User: How does a binder grip a surface where greasy side chains sit among charged ones? My target is small ribosomal subunit protein uS8 from Candidatus Roizmanbacteria.

Target: MSAHIDLAIRIKNGYLAQKDLIEGTYSRLNENIVAILKEEGYIKDFEVKTDKNKSTLAITLLYRDREPAVQNIKIHSRPGQRRYAKMEEVKSVRGGLGVALISTPKGVMTDRKSRAEKIGGEVLLSVW

Starting minibinder: SSEVAKLIDEFKARIEELRDNPDYDEMEKLLDELTEAYDEAEDEDKDAFEEAKWELAQVVEELQ

The two are predicted to dock like this:
């Protein structure tokens, strides 16, 4: 099952419910995604928790003046209809006010980094 | 399978109800149940549960 879709639903739902802390499905892909979301200021922090060989992501949500750091998440790629962009097709999100997360052969990266490194990939989701 | 189709229809009805009556605890519960159903499903039925999960994602995306 596509782990990035589960993650996106849980983050969006957590913000809608005004939670401080949520739990997400662990995968290496999802760990890379939340690392970028933290760096870009869409979550406050995350931690990988392992219990009896099962891992989860504990994600601390970020609020500024009681407003969620995330207004919305758009999910682009799904099973049966993967979304790809060549390097010249990678576009900014909301005129640069959001980010897209792109899975490339060099790892998951933002739309800005994808353009700078001139590498395309699978467009997973956008956040703003 | 007919039993899987009935279960999928029940999930889709619950998902559509969330459009008019958002309930964040129900969204979490529904996602947990979809994940469990996917994990337990035969390979030929897994795509249907993934599609239902996608529909839930679209509903959640619209609740802004």
């Amino acid at each position: 099952m596509s782990a990035h879709i589960d993650l996106a639903i849980r983050i969006k739902n957590g913000y809608l419910a005004q939670k401080d802390l949520i739990e997400g499905t662990y995968s290496r892909l999802n760990e890379n995604i939340v690392a970028i979301l933290k760096e870009e200021g869409y979550i406050k922090d995350f931690e990988v928790k392992t219990d009896k060989n099962k891992s989860t992501l504990a994600i601390t949500l970020l609020y500024r003046d009681r407003e969620p750091a995330v207004q919305n998440i758009k999910i682009h790629s799904r099973p049966g209809q993967r979304r790809y962009a060549k390097m010249e097709e990678v576009k900014s999100v909301r005129g640069g006010l959001g980010v897209a997360l792109i899975s490339t052969p060099k790892g998951v990266m933002t739309d800005r980094k994808s353009r700078a490194e001139k590498i395309g990939g699978e467009v997973l989701l956008s956040v703003w | 399978s007919s039993e899987v189709a009935k279960l999928i229809d029940e999930f889709k009805a619950r998902i559509e109800e969330l459009r008019d009556n958002p309930d964040y605890d129900e969204m979490e519960k529904l996602l947990d149940e979809l994940t469990e159903a996917y994990d337990e499903a035969e390979d030929e039925d897994k795509d249907a549960f993934e599609e239902a999960k996608w529909e839930l994602a679209q509903v959640v995306e619209e609740l802004q």

Model: It has to cover the nonpolar atoms while leaving the charges a partner or access to water. Here the binder's second helix runs along target I9, R10, N13 and L16, and its third meets target M1, I5, K12, K74, I75 and R78. All structures and changes in binding are predictions, not measurements. Each candidate is built on the best design so far, the reference, and compared with it.

User: True or false: mutating L to P at position 34, Y to E at 38, E to D at 50 and A to R at 57 loosens binding.

Model: True, predicted binding is far weaker. Binder Y38 and E50 both hold target M1, whereas E38 lets go and D50 only grazes it. Binder R57 reaches target I75 but brings a positive charge near target K74, and proline may disrupt the second helix. Any of these could contribute.

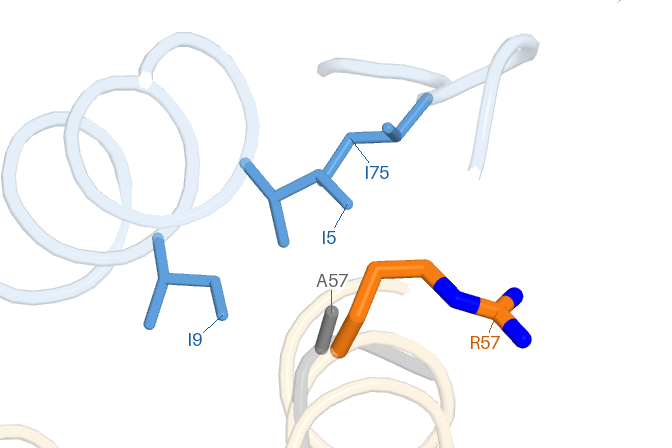
A to R at position 57 near target I5, I9 and I75, with the old side chain gray, the new one orange and target residues blue. Only one of the repeated predictions is pictured each time, with dashes for its possible hydrogen bonds; the text follows the consensus of the predictions, so the two can differ.

User: Is the interaction likely to be reinforced by D to Y at position 39?

Model: No, it is predicted to stay as it is, so the reference stands. Neither side chain at this second-helix position engages the target steadily. Binder E50 loses its hydrogen bond to the target S2 backbone, at no evident cost.

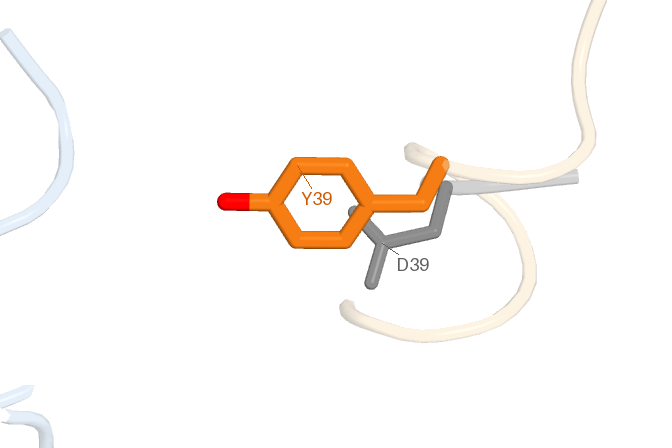
D to Y at position 39, with no target residue near enough to draw.

User: Would ordering L to R at position 31, E to Y at 51, K to M at 53 and W to K at 54 give me a better binder?

Model: No, a much worse one is predicted, and it cannot be placed reliably on the target. In the reference, binder L31 covers target I9, binder W54 covers target I5 and I75, and binder E51 pairs with target R78. Putting positive charges on those greasy patches while removing a salt bridge plausibly hurts.

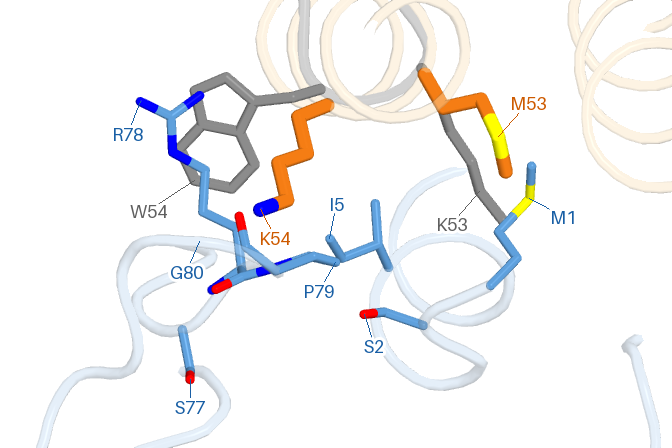
K to M at position 53 and W to K at 54, laid onto the reference pose near target M1, I5 and R78.

User: True or false: L to F at position 63 weakens binding.

Model: True, it is predicted to bind less tightly. Both side chains at this loop position lean on target L16, and the candidate even adds a backbone hydrogen bond to target K12. The contacts do not explain the loss.

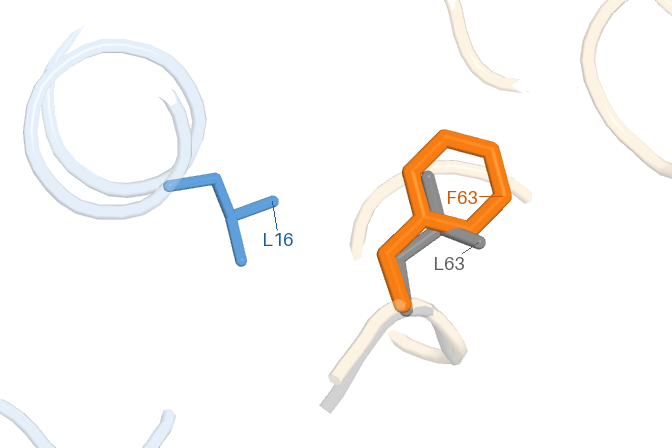
L to F at position 63 beside target L16.

User: Is E to W at position 50 likely to strengthen the interaction?

Model: No, it is predicted to undermine it badly. On the third helix, binder E50 touches target M1 and P79 and hydrogen-bonds to the target S2 backbone. Tryptophan drops that bond and spreads onto target I5 and R78, while binder K53 loses target I5 and D6. The large ring may crowd its neighbour.

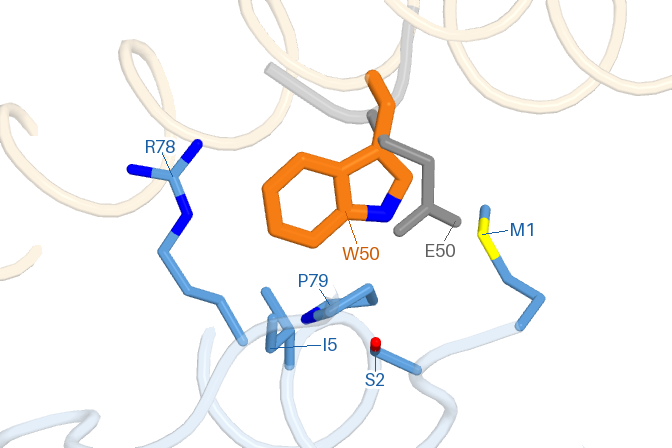
E to W at position 50 among target M1, S2, I5, R78 and P79.

User: Would E to K at position 50 be a better binder to order?

Model: No, a worse one is expected. Lysine keeps target M1 and P79 but misses the bond to target S2. That bond also disappears harmlessly with binder Y39, so the charge reversal may matter too.

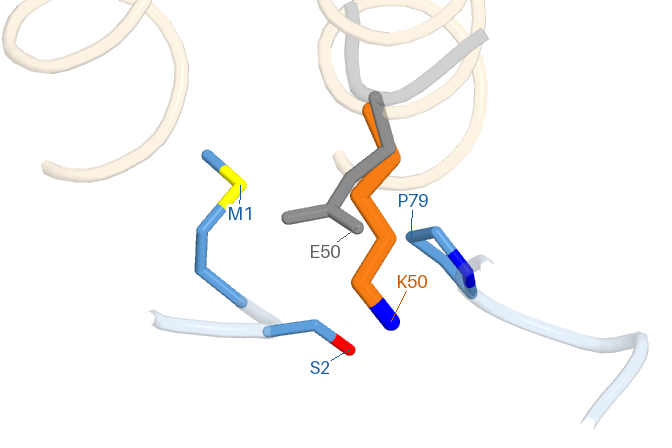
E to K at position 50 near target M1, S2 and P79.

User: True or false: the candidate with Y to W at position 24, Y to S at 38, K to L at 53 and V to G at 60 binds less tightly.

Model: True, far less tightly in the prediction, with no dependable placement. Serine and glycine probably give up the cover that binder Y38 and V60 provide for target M1 and K12, and leucine removes a positive charge beside target D6.

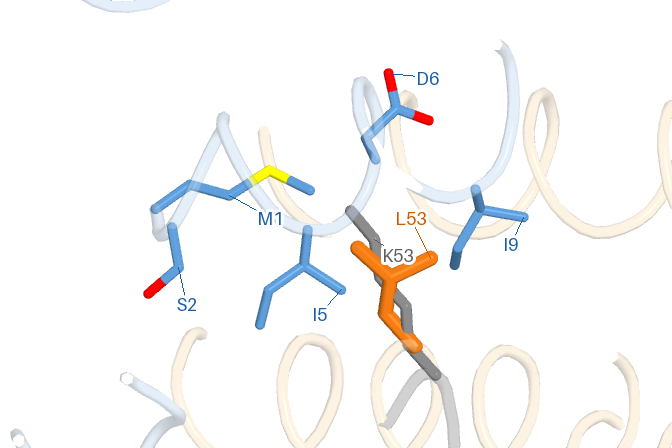
K to L at position 53 near target M1, I5, D6 and I9.

User: Are Y to F at position 24, L to I at 31, L to G at 34 and Y to F at 38 likely to reinforce binding?

Model: No, predicted binding falls sharply. Binder F24 and I31 keep their predecessors' contacts, but F38 lacks the hydroxyl that bonds to the target M1 backbone. Binder G34 loses a light touch on that methionine and may loosen the helix. Their shares cannot be separated.

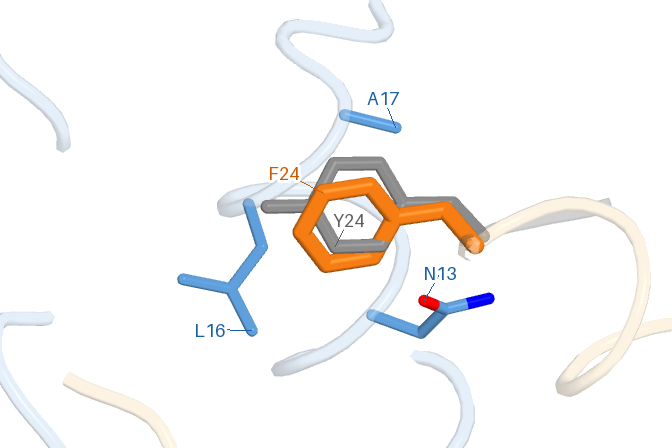
Y to F at position 24 beside target N13, L16 and A17.

User: Would ordering Y to M at position 24, Y to V at 38, E to W at 61 and Q to H at 64 improve my binder?

Model: No, it is predicted to be far worse, and its position on the target is uncertain. It removes the rings that meet target L16 and M1 at opposite ends of the site, which may be the cause, though the bulky binder W61 could also interfere.

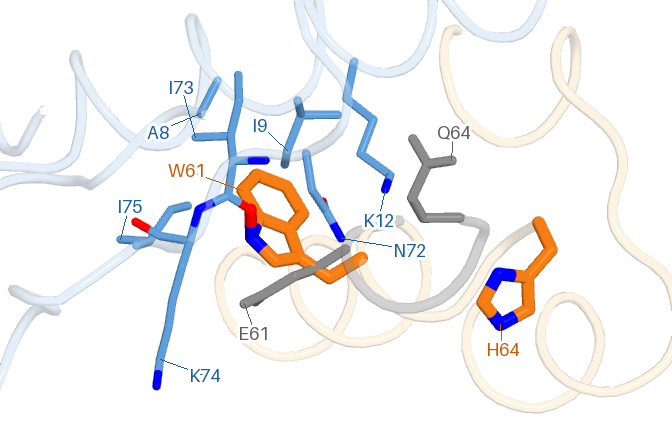
E to W at position 61 and Q to H at 64 near target K12, N72, I73 and K74.

User: True or false: E to M at position 61 loosens binding.

Model: False, it is predicted to bind more tightly and becomes the reference. Binder E61, late in the third helix, forms a salt bridge with target K74. Methionine instead nestles against target A8, K12 and I73. Covering this nonpolar patch seems worth more than the ion pair, for which water competes.

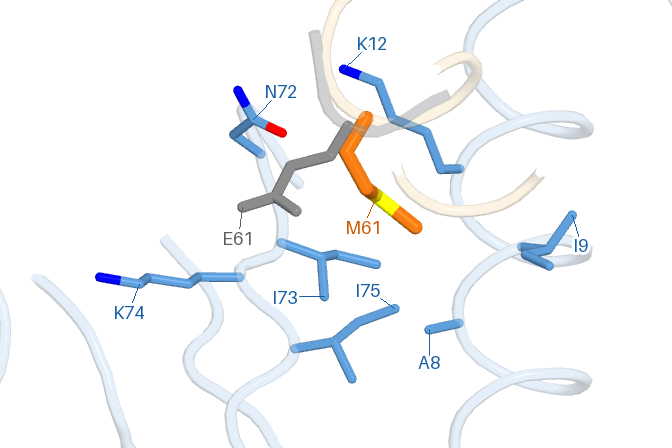
E to M at position 61 among target A8, K12, I73 and K74.

User: Is Y to F at position 24, on its own, likely to reinforce the interaction?

Model: No, predicted binding is about level, so binder Y24 stays. Either ring rests against target N13, L16 and A17, and the hydrogen bond to N13 uses the binder's backbone. The hydroxyl looks dispensable.

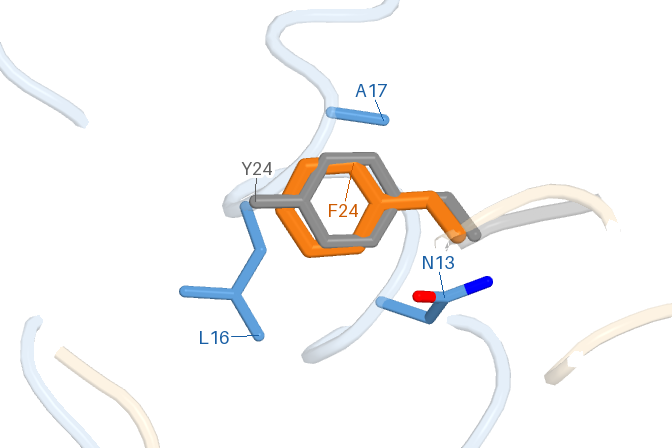
Y to F at position 24 against target N13, L16 and A17.

User: Would I get a better binder with Y to V at position 24, E to Y at 50, A to M at 57 and Q to F at 64?

Model: No, the prediction is much worse. Binder V24 no longer reaches target L16 or A17, and binder Y50 loses the bond to target S2. Binder M57 gains target I5 and I75, and binder F64 gains target N72, but the added contact does not rescue the combination.

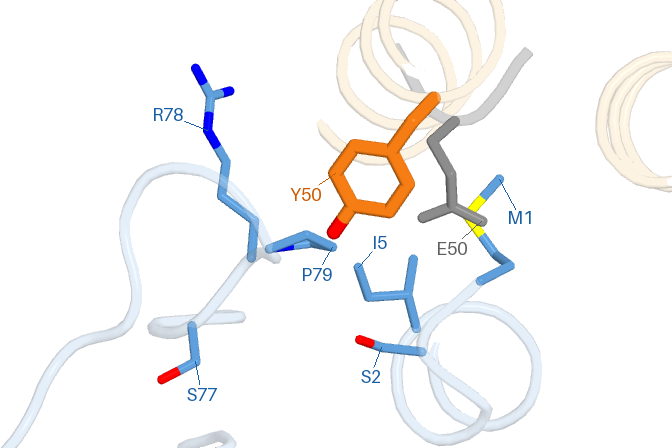
E to Y at position 50 near target M1, S2, I5 and P79.

User: True or false: M to F at position 27, E to D at 28, W to Y at 54 and L to A at 63 together weaken binding.

Model: False, predicted binding is tighter, and all four mutations join the reference. Binder D28 keeps glutamate's links to target R10 and N13, adding a salt bridge to target K19 and a backbone hydrogen bond to R10. Binder F27 stays on target N13, binder Y54 keeps target I75 and R78 but leaves I5, and binder A63 only skims target L16. The richer polar network is a plausible cause, but no mutation is isolated.

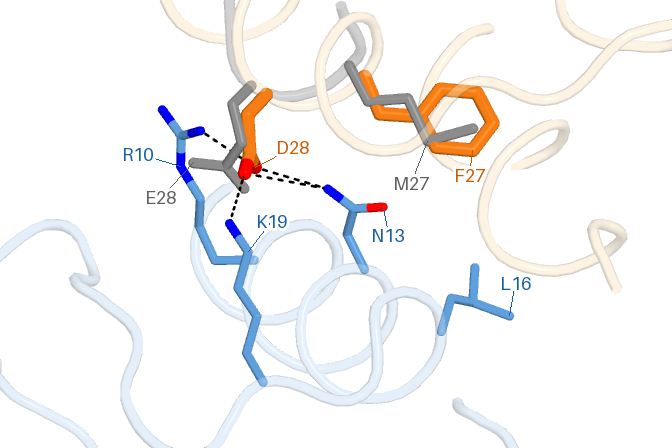
E to D at position 28 and M to F at 27 near target R10, N13, L16 and K19.

User: On this reference, is D to Y at position 39 likely to reinforce binding?

Model: No, it is predicted to change little and is not kept. Tyrosine brushes target M1, which aspartate does not, while binder E51 loses its salt bridge to target R78.

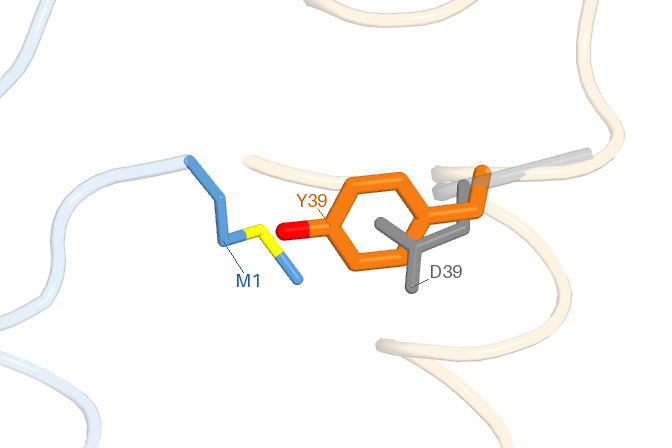
D to Y at position 39 beside target M1.

User: Would ordering D to N at position 28, L to A at 31, E to K at 50 and K to L at 53 give me a better binder?

Model: No, a far worse one is predicted, with no trustworthy arrangement of the complex. The mutations remove the charges that pair with target R10, K19 and D6 and shrink the side chain over target I9, so both helices probably lose their hold.

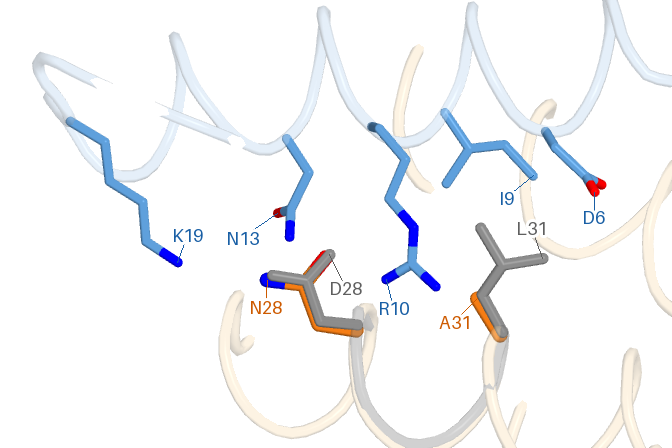
D to N at position 28 and L to A at 31, laid onto the reference pose near target I9, R10, N13 and K19.

User: True or false: E to D at position 10, D to E at 28, K to L at 53 and M to E at 61 make binding less tight.

Model: True, by a wide predicted margin. Binder E28 keeps only target K19, binder L53 cannot pair with target D6, and binder E61 leaves target A8. New hydrogen bonds, including one to the target I75 backbone, apparently fail to compensate. Binder position 10, on the first helix, stays out of contact.

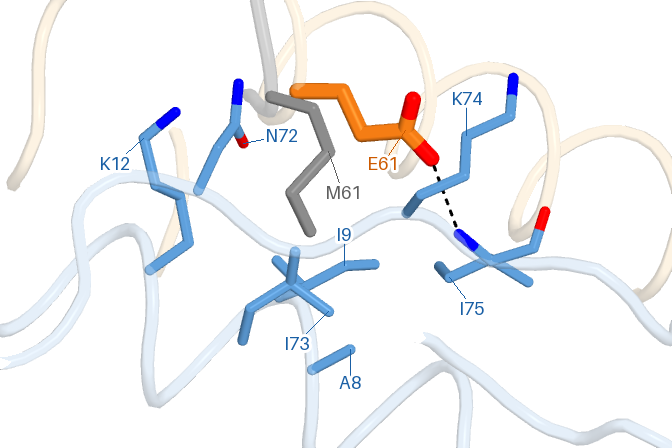
M to E at position 61 among target A8, K12, I73, K74 and I75.

User: Is the interaction likely to be reinforced by F to L at position 27, D to E at 32, Y to F at 38 and L to I at 56?

Model: No, it is predicted to be heavily undermined. Binder L27 still meets target N13 and binder I56 gains target I9, but position 32 loses its salt bridge to target R10, and position 38 its bond to target M1. Even conservative mutations seem able to upset precise polar geometry.

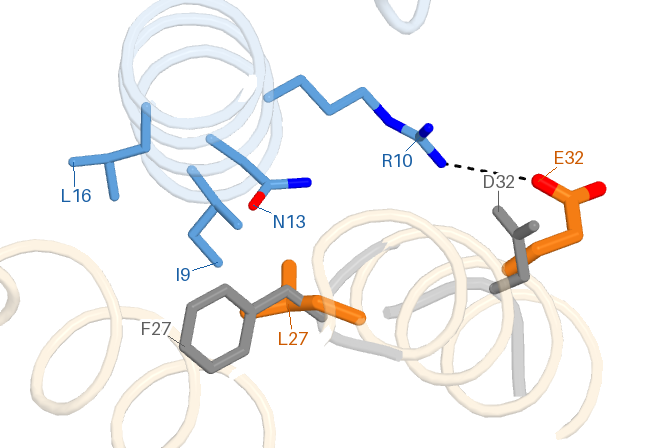
F to L at position 27 and D to E at 32 near target I9, R10 and N13.

User: Would Q to N at position 64 give me a better binder?

Model: No, an equivalent one is expected, so glutamine stays. Either amide sits at the binder's tip and makes only glancing contact with target L16.

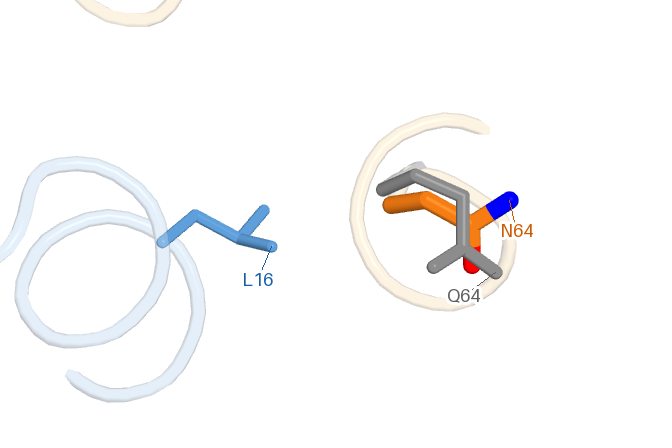
Q to N at position 64 beside target L16.

User: Which design comes out best overall?

Model: The one carrying M to F at position 27, E to D at 28, W to Y at 54, E to M at 61 and L to A at 63. It is predicted to bind far better than the start, with a confidently modelled interface.

Its sequence: SSEVAKLIDEFKARIEELRDNPDYDEFDKLLDELTEAYDEAEDEDKDAFEEAKYELAQVVMEAQ

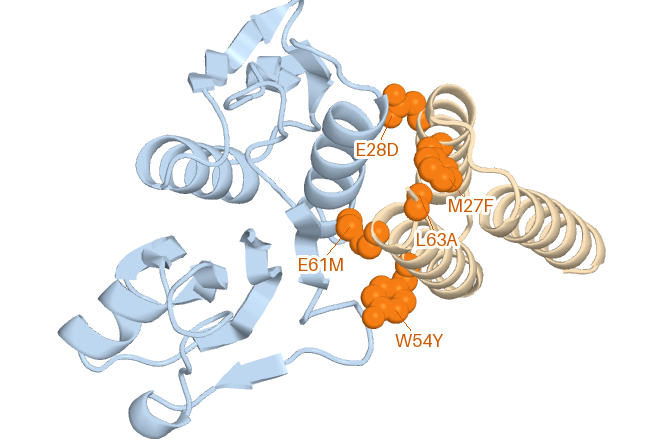
The final complex, with the target pale blue, the binder pale orange and the mutated side chains as orange spheres.

User: What does this target want from a binder?

Model: The predictions favor nonpolar cover framed by well-placed polar groups. The clearest single gain is methionine at binder position 61, against target A8, K12 and I73.

Other preferences rest mostly on grouped mutations. On the binder's second helix, they point to an aromatic ring at 24 over target L16 and A17, aspartates at 28 and 32 facing target R10, leucine at 31 over target I9, and tyrosine at 38 bonding to target M1. On the third, they point to lysine at 53 beside target D6, an aromatic ring at 54 against target I75 and R78, and compact nonpolar residues at 57 and 60.

Single mutations favor glutamate over tryptophan or lysine at binder position 50 and argue against phenylalanine at 63, while those at 39 and 64 make little difference. More broadly, the predictions favor keeping positive charges off the target's isoleucines, and proline and glycine out of the contacting helices.